# Shaping a nanobody against a Pseudomonas Rap1a protein

The target was a Rap1a immunity protein domain-containing protein from Pseudomonas, possibly just one domain of it. The site was a largely helical surface bordered by loops, mixing hydrophobic and polar side chains.

Target sequence: MDGVYMGYISGVSDFSNGILYCAPPGVTNGQNVAVVTKFLKANPEKWTEQAASLIVQALTKAYPACKTK

Starting nanobody: QVQLVESGGGLVQAGGSLRLSCAVSGRDPNIVFLGWFRQAPGKEREFVATIERIGSFTLYADSVKGRFTISRDTAKNMVFLQMNSLKIEDTALYYCAVMRDSYDPSRGRYLFLAYWGQGTQVTVSS

Structure prediction before any mutation:
Amino acid sequence: MDGVYMGYISGVSDFSNGILYCAPPGVTNGQNVAVVTKFLKANPEKWTEQAASLIVQALTKAYPACKTK
Amino acid sequence: QVQLVESGGGLVQAGGSLRLSCAVSGRDPNIVFLGWFRQAPGKEREFVATIERIGSFTLYADSVKGRFTISRDTAKNMVFLQMNSLKIEDTALYYCAVMRDSYDPSRGRYLFLAYWGQGTQVTVSS
């Protein structure tokens, strides 16, 4: 696994998890990488969009919305 | 550095509508999302809505879906939040936000961060 790719995804998920979506307990950075990679492969028409946007789109599709406090 | 100036807040009856505006001044090619967050007294700041920079993706909190609409005017560099069917629980300080990449030279990598405006108060009365 490319550490730069994993590190970039981790940077986006560190902000977005708990705010834009809520990943279940125990989700690892490696699992987030797999979710994002699957999303990119399924959506080649989106490859011109910003990387951080695609990561957020992938993770919001995969994980539930956060419950209201 | 971009600056964010919110407007359009005020007092409104339950069931009513308000439109919030955010003027984004300056240029920042690393902006990814523009959006709105809110904070009620005694509560944590919560996500409301976001729109991707060129409008290709929107996301809403479940509590506002179907009632609120985010939009932007790219030419005027503005972001809007149309709030319909307002409820008392929508009372909060509403913040415009920009979410962006930021290179951190001390870590040698990019971080994803938010910058916030000062907020505009929305008060919904019964």
């Amino acid at each position: 696994m490319d550490g730069v790719y994993m590190g970039y995804i981790s940077g986006v998920s560190d902000f977005s998890n708990g705010i834009l979506y809520c990943a279940p307990p125990g989700v690892t950075n490696g699992q987030n990488v797999a979710v994002v990679t699957k999303f990119l492969k399924a959506n080649p028409e989106k490859w011109t969009e910003q990387a951080a946007s695609l990561i957020v789109q992938a993770l919001t599709k995969a994980y539930p919305a956060c419950k209201t406090k | 550095q971009v600056q964010l100036v919110e407007s359009g807040g005020g007092l409104v009856q339950a069931g009513g509508s308000l439109r919030l505006s955010c003027a984004v001044s300056g240029r920042d090619p690393n902006i990814v999302f523009l959006g709105w967050f809110r904070q009620a007294p005694g509560k944590e700041r919560e996500f409301v809505a976001t729109i991707e920079r060129i409008g290709s993706f929107t996301l809403y909190a479940d509590s506002v879906k179907g009632r609120f609409t985010i939009s932007r005017d790219t030419a005027k560099n503005m972001v809007f939040l149309q709030m319909n069917s307002l409820k008392i629980e929508d009372t909060a300080l509403y913040y415009c936000a920009v979410m962006r990449d930021s290179y951190d030279p001390s870590r040698g990598r990019y971080l994803f961060l938010a910058y916030w405006g000062q907020g505009t108060q929305v008060t919904v009365s019964s």

Numbering runs sequentially along each chain, with no antibody scheme. All structures and binding outcomes here were computed, not measured.

At the start, the binder's CDR3 lay against target Y8, V12 and F15. CDR1 met target Q50, A52, S53 and V56, while CDR2 and the framework covered I19, L20, Q57 and T60. Each trial modified the current lead, initially this starting design.

## CDR3 and the neighboring loops

Trial 1 made A114L in CDR3. Carrying it, the binder was predicted to be severely impaired in binding. Leucine packed on target F15 as alanine had, and binder F112 gained contacts, but binder I31 lost its backbone hydrogen bond to target Q50, and packing on target I19 and Y8 was partly lost. The extra bulk may have shifted the whole binder.

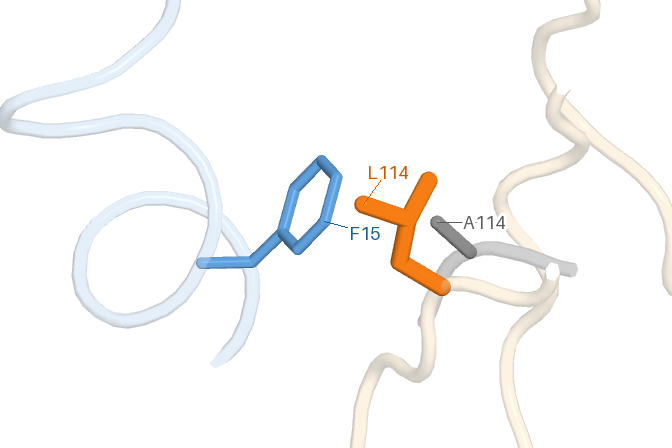
A114L beside target F15, with the old side chain gray, the new one orange and target residues blue. The close-ups each come from a single predicted structure, whose polar contacts are dashed; the text counts only contacts that most of the models share.

Trial 2 combined F57I in CDR2 with F112R in CDR3. Their predicted effect on binding was strongly detrimental. The two phenylalanines had covered target Q57 and the V12, F15 and A52 patch, respectively, and the variant had no reliable pose. A charge on that hydrophobic patch could be costly, though neither substitution was tested alone.

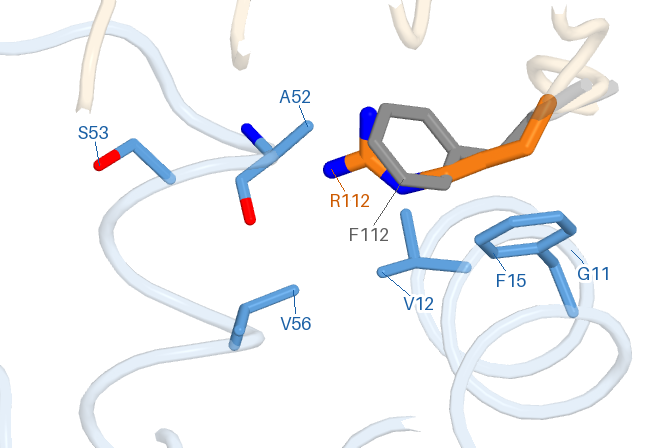
F112R laid onto the earlier pose, near target V12, F15 and A52.

In trial 3, E52L in CDR2 made for a much worse binder, according to the prediction. The glutamate had only grazed target Q50 and S53, yet with leucine no convincing complex emerged. A branched, greasy side chain may fit poorly beside these polar residues.

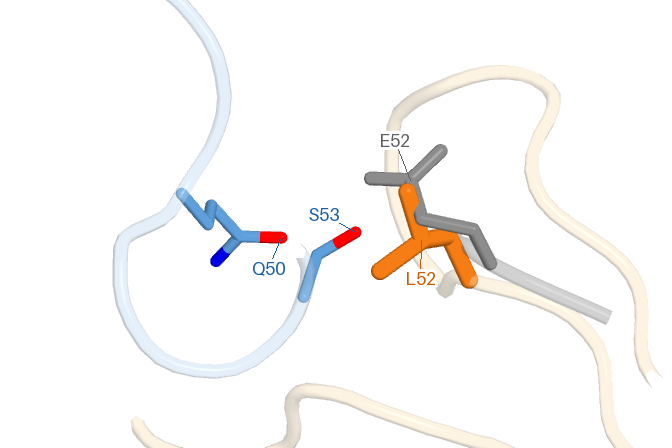
E52L near target Q50 and S53.

With F33Y in CDR1, trial 4, binding was expected to be comparable, and the lead stood. Tyrosine kept the packing on target S53 and V56 and added hydrogen bonds to S53, including its backbone. These may only have repaid the cost of taking the hydroxyl out of water.

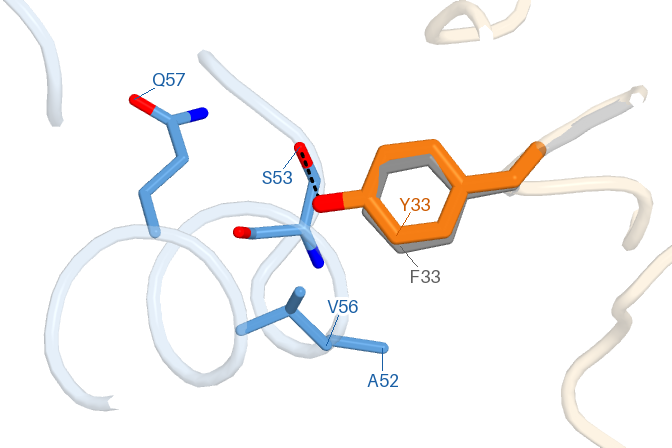
F33Y beside target S53 and V56.

The Y110N variant of trial 5 was predicted to bind far worse. Asparagine still touched target Y8 from CDR3, but binder I31 lost its hydrogen bond to target Q50. A small amide was probably a poor replacement for a broad aromatic face.

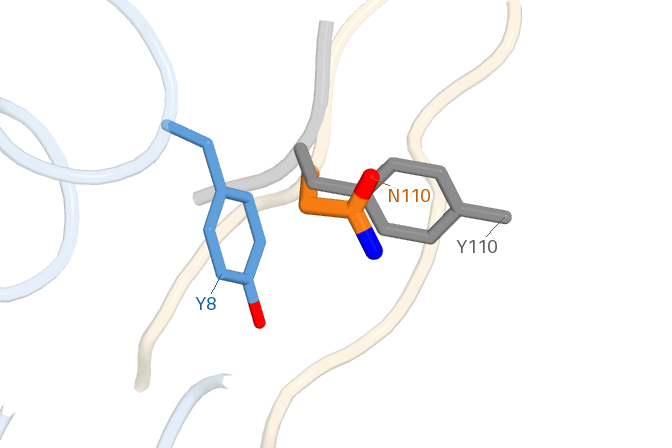
Y110N beside target Y8.

## CDR1 and CDR2 around target S53

Carrying F33W and F57Y in trial 6, the binder was greatly impaired in modelled binding. The original rings had rested on target S53, V56 and Q57, and their larger replacements gave no dependable pose. Crowding was plausible, but could not be pinned on either one.

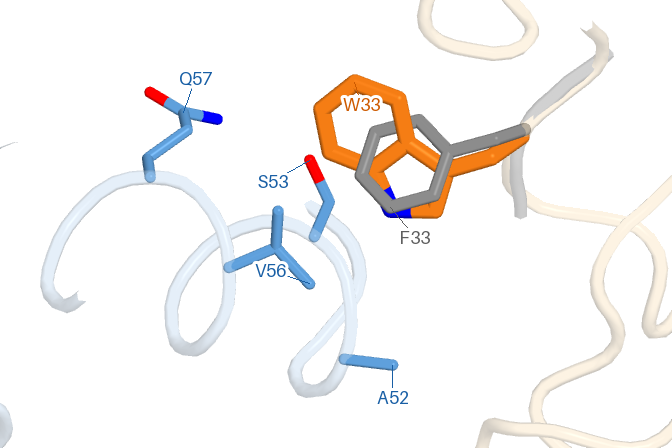
F33W laid onto the earlier pose, near target S53, V56 and Q57.

In trial 7, the predicted effect of E52S was favorable, and the variant became the current lead. Serine barely reached target S53 and no longer brushed Q50. The gains came nearby: binder I54 packed on target E49, and binder S56 hydrogen-bonded to it. Removing a long, negative side chain probably let CDR2 approach that acidic residue.

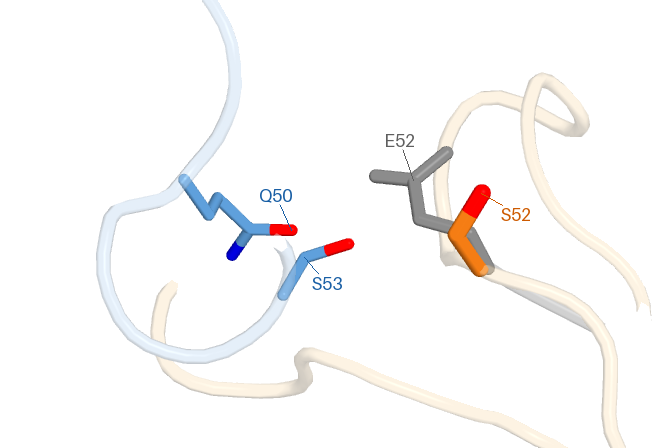
E52S near target Q50 and S53.

## The CDR3 and CDR2 surfaces

Trial 8 paired M99I and F112M in CDR3, making for an essentially unchanged binder in the prediction, and neither was kept. Isoleucine still packed on target F15, and methionine covered V12, F15 and A52 as phenylalanine had. The patch seemed to accept different hydrophobic shapes.

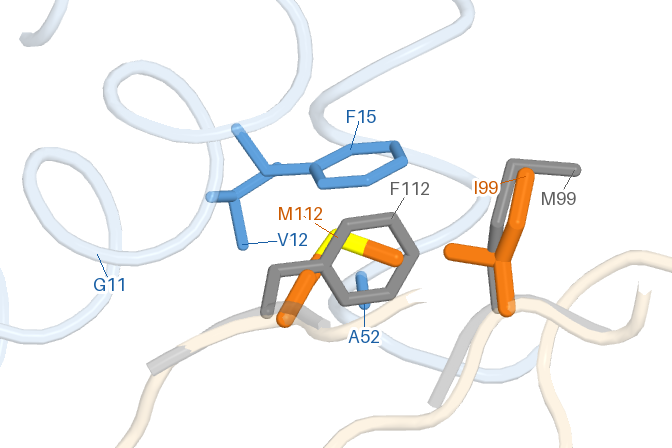
M99I and F112M against target V12, F15 and A52.

With S52R and S56H together in trial 9, binding was expected to be much poorer. Binder S52 had skimmed target S53, and S56 had bonded to target E49, but the variant could not be placed with confidence. Arginine might seem a natural partner for a nearby glutamate, yet both substitutions added bulk where room may have been scarce.

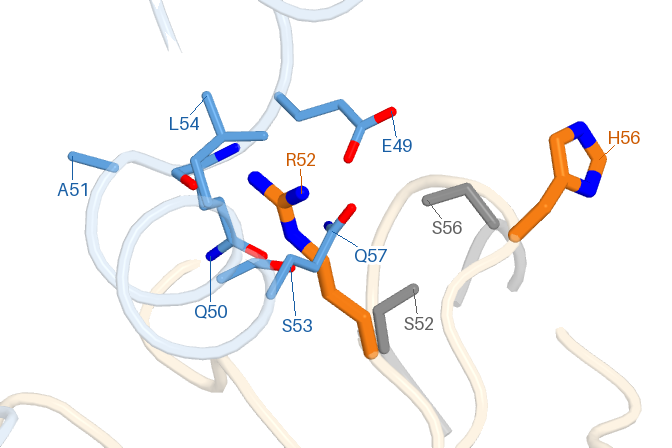
S52R and S56H laid onto the earlier pose, near target E49, Q50 and S53.

Trial 10's variant, with R109H and L113I in CDR3, was predicted to bind better and became the current lead. Arginine had by then formed a salt bridge with target D14, whereas histidine packed on Y8. Isoleucine packed on target F15, which leucine had hardly touched.

The loop's other contacts changed too. Binder F112 left target V12, F15 and A52, while binder Y110 met target G11. Binder L111 packed on target V12 and formed a backbone-to-backbone hydrogen bond with G11. This new fit apparently outweighed the lost salt bridge, though neither substitution could be credited alone.

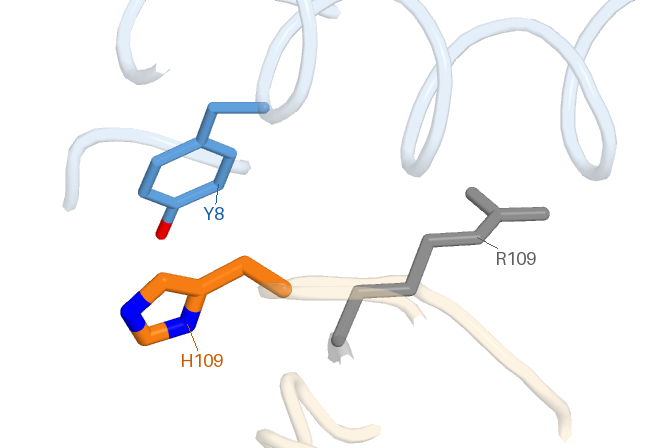
R109H beside target Y8, with the old binder laid onto the new pose.

## CDR2 at target L20 and T60

Carrying L59F in trial 11, the binder was predicted to be badly impaired. Phenylalanine packed on target L20 and T60 just as leucine had, so the contacts did not explain the drop.

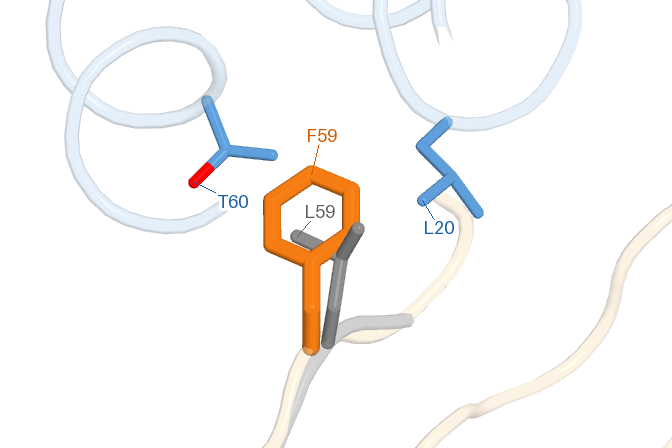
L59F against target L20 and T60.

## Around target Y8, Q50 and S53

Trial 12 joined V32I in CDR1 with H109K in CDR3, and the computed effect was highly detrimental. Isoleucine retained valine's packing on target A52 and S53, but lysine had no stable contact where histidine had rested on Y8. Binder Y110 and F112 met target Y8 and binder R53 met Q50, while binder I54, D101 and Y110 lost packing on E49, Y8 and G11, respectively. Losing the histidine ring may have unsettled CDR3, but V32I could also have contributed.

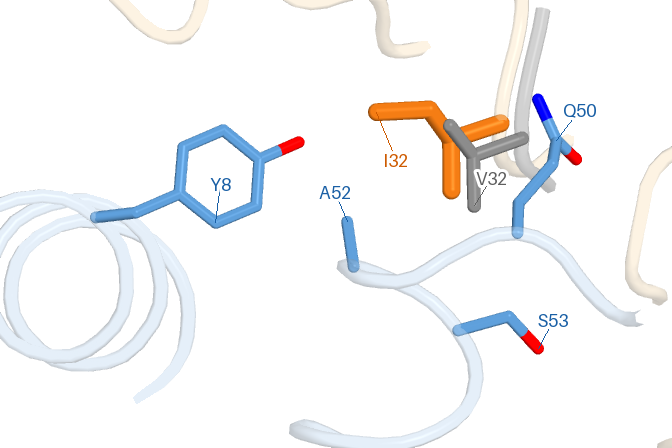
V32I near target Q50, A52 and S53.

In trial 13, S52K made for a far worse predicted binder. Serine had scarcely touched target S53, and lysine left no credible pose. Glutamate, leucine, lysine and the paired arginine had all fared worse here than serine, suggesting that small size mattered more than charge.

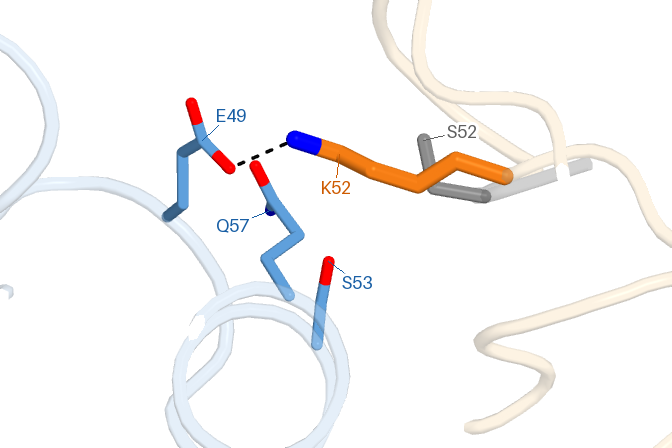
S52K near target E49, S53 and Q57.

With I31G in CDR1, trial 14, binding was expected to be poorer. The hydrogen bond to target Q50 survived, as it needed only the backbone. The contacts offered no explanation, though glycine may have loosened the loop.

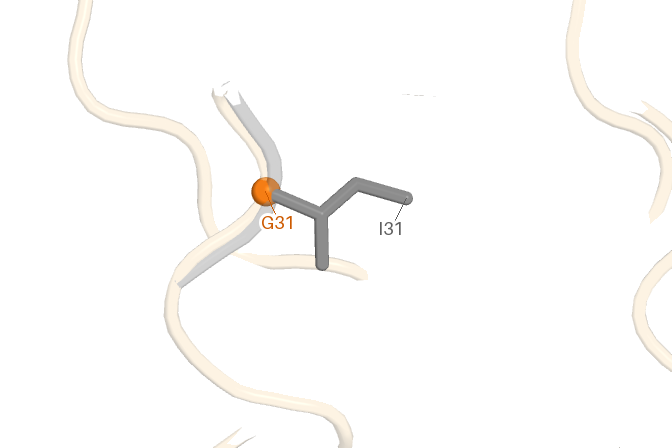
I31G, with no target residue close enough to be drawn.

The trial 15 variant, I31P with R53G in CDR2, was predicted to bind worse. Proline also kept the backbone bond to target Q50. Glycine gave up arginine's faint contact with Q50, and binder D101 stopped packing on target Y8. Either substitution could have altered the shape of its loop.

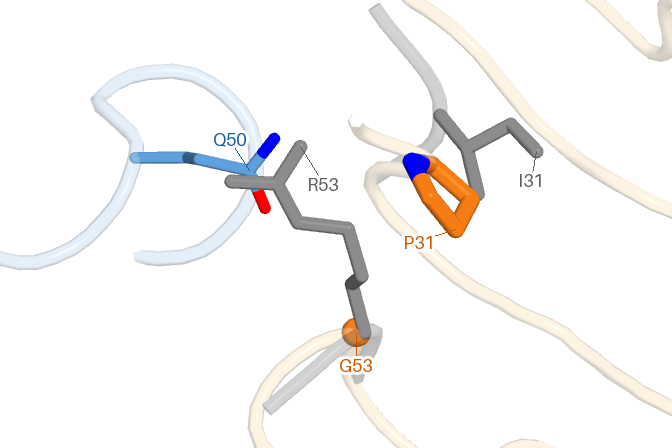
I31P and R53G near target Q50.

Carrying V32M and L59A in trial 16, the binder was sharply impaired in modelled binding. Valine had packed on target A52 and S53, and leucine on L20 and T60, but the variant yielded no trustworthy pose. The pair may have crowded one patch while underfilling the other.

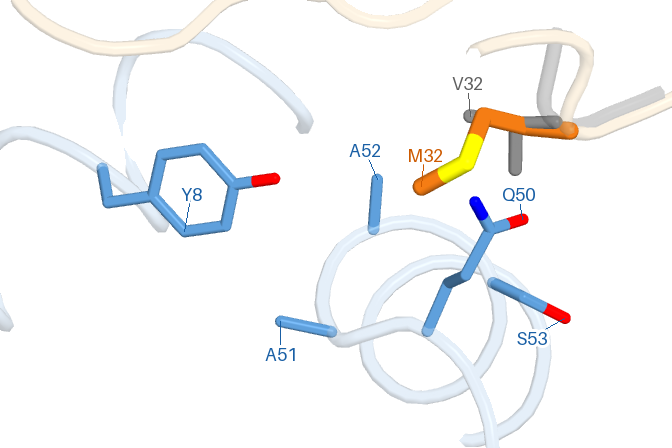
V32M near target Q50, A52 and S53.

In trial 17, the predicted effect of F33D was very unfavorable. The ring had covered target S53 and V56, and aspartate gave no well-defined complex. Since tyrosine had been tolerated, this spot probably needed a ring of about that size and suited a small, charged group poorly.

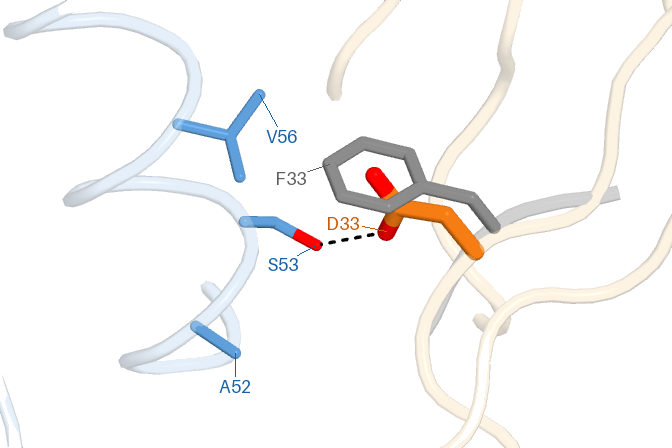
F33D near target A52, S53 and V56.

Trial 18 made D101E in CDR3, giving a binder predicted to be about unchanged, and it was not kept. Glutamate preserved the hydrogen bond to target Y8 but lost aspartate's packing on Y8 and A52, while binder Y110 left target G11. The hydrogen bond may have mattered more than that packing.

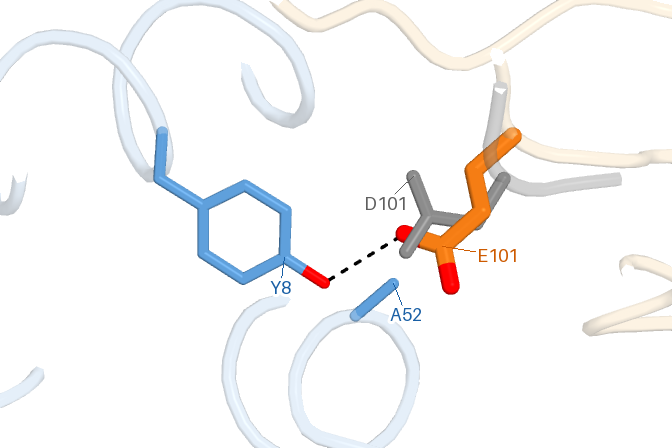
D101E beside target Y8 and A52.

## The whole interface

The best design was the lead from trial 10, carrying E52S, R109H and L113I. It was predicted to bind far better than the start, with a confidently modelled interface that also included a salt bridge from framework E44 to target K69.

Final nanobody: QVQLVESGGGLVQAGGSLRLSCAVSGRDPNIVFLGWFRQAPGKEREFVATISRIGSFTLYADSVKGRFTISRDTAKNMVFLQMNSLKIEDTALYYCAVMRDSYDPSRGHYLFIAYWGQGTQVTVSS

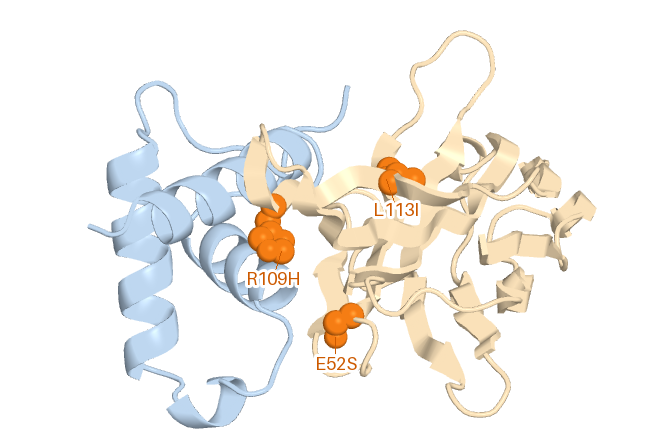
The final complex, with the target pale blue, the binder pale orange and side chains that differ from the start as orange spheres.

## What this target wants

In CDR3, the predictions favored hydrophobic side chains at binder positions 99, 111 and 113 against target V12 and F15, with the backbone of 111 bonded to target G11. Around target Y8 and G11, they favored histidine at binder 109 (introduced together with isoleucine at 113), tyrosine at 110 and an acidic hydrogen-bond partner at 101.

In CDR1, they favored isoleucine at binder 31, valine at 32 and phenylalanine or tyrosine at 33, covering target Q50 through V56. In CDR2, a small serine at binder 52 was preferred, apparently letting I54 and S56 reach target E49. Binder F57 covered target Q57, while L59 and framework F37 and F47 covered target T60, I19 and L20 between them.

The predictions argued against added bulk at binder 52, 59 and 114, glycine at 31, and swapping the rings at 33 or 110 for small polar groups. Close fit appeared to count for more than an added hydrogen bond or charge.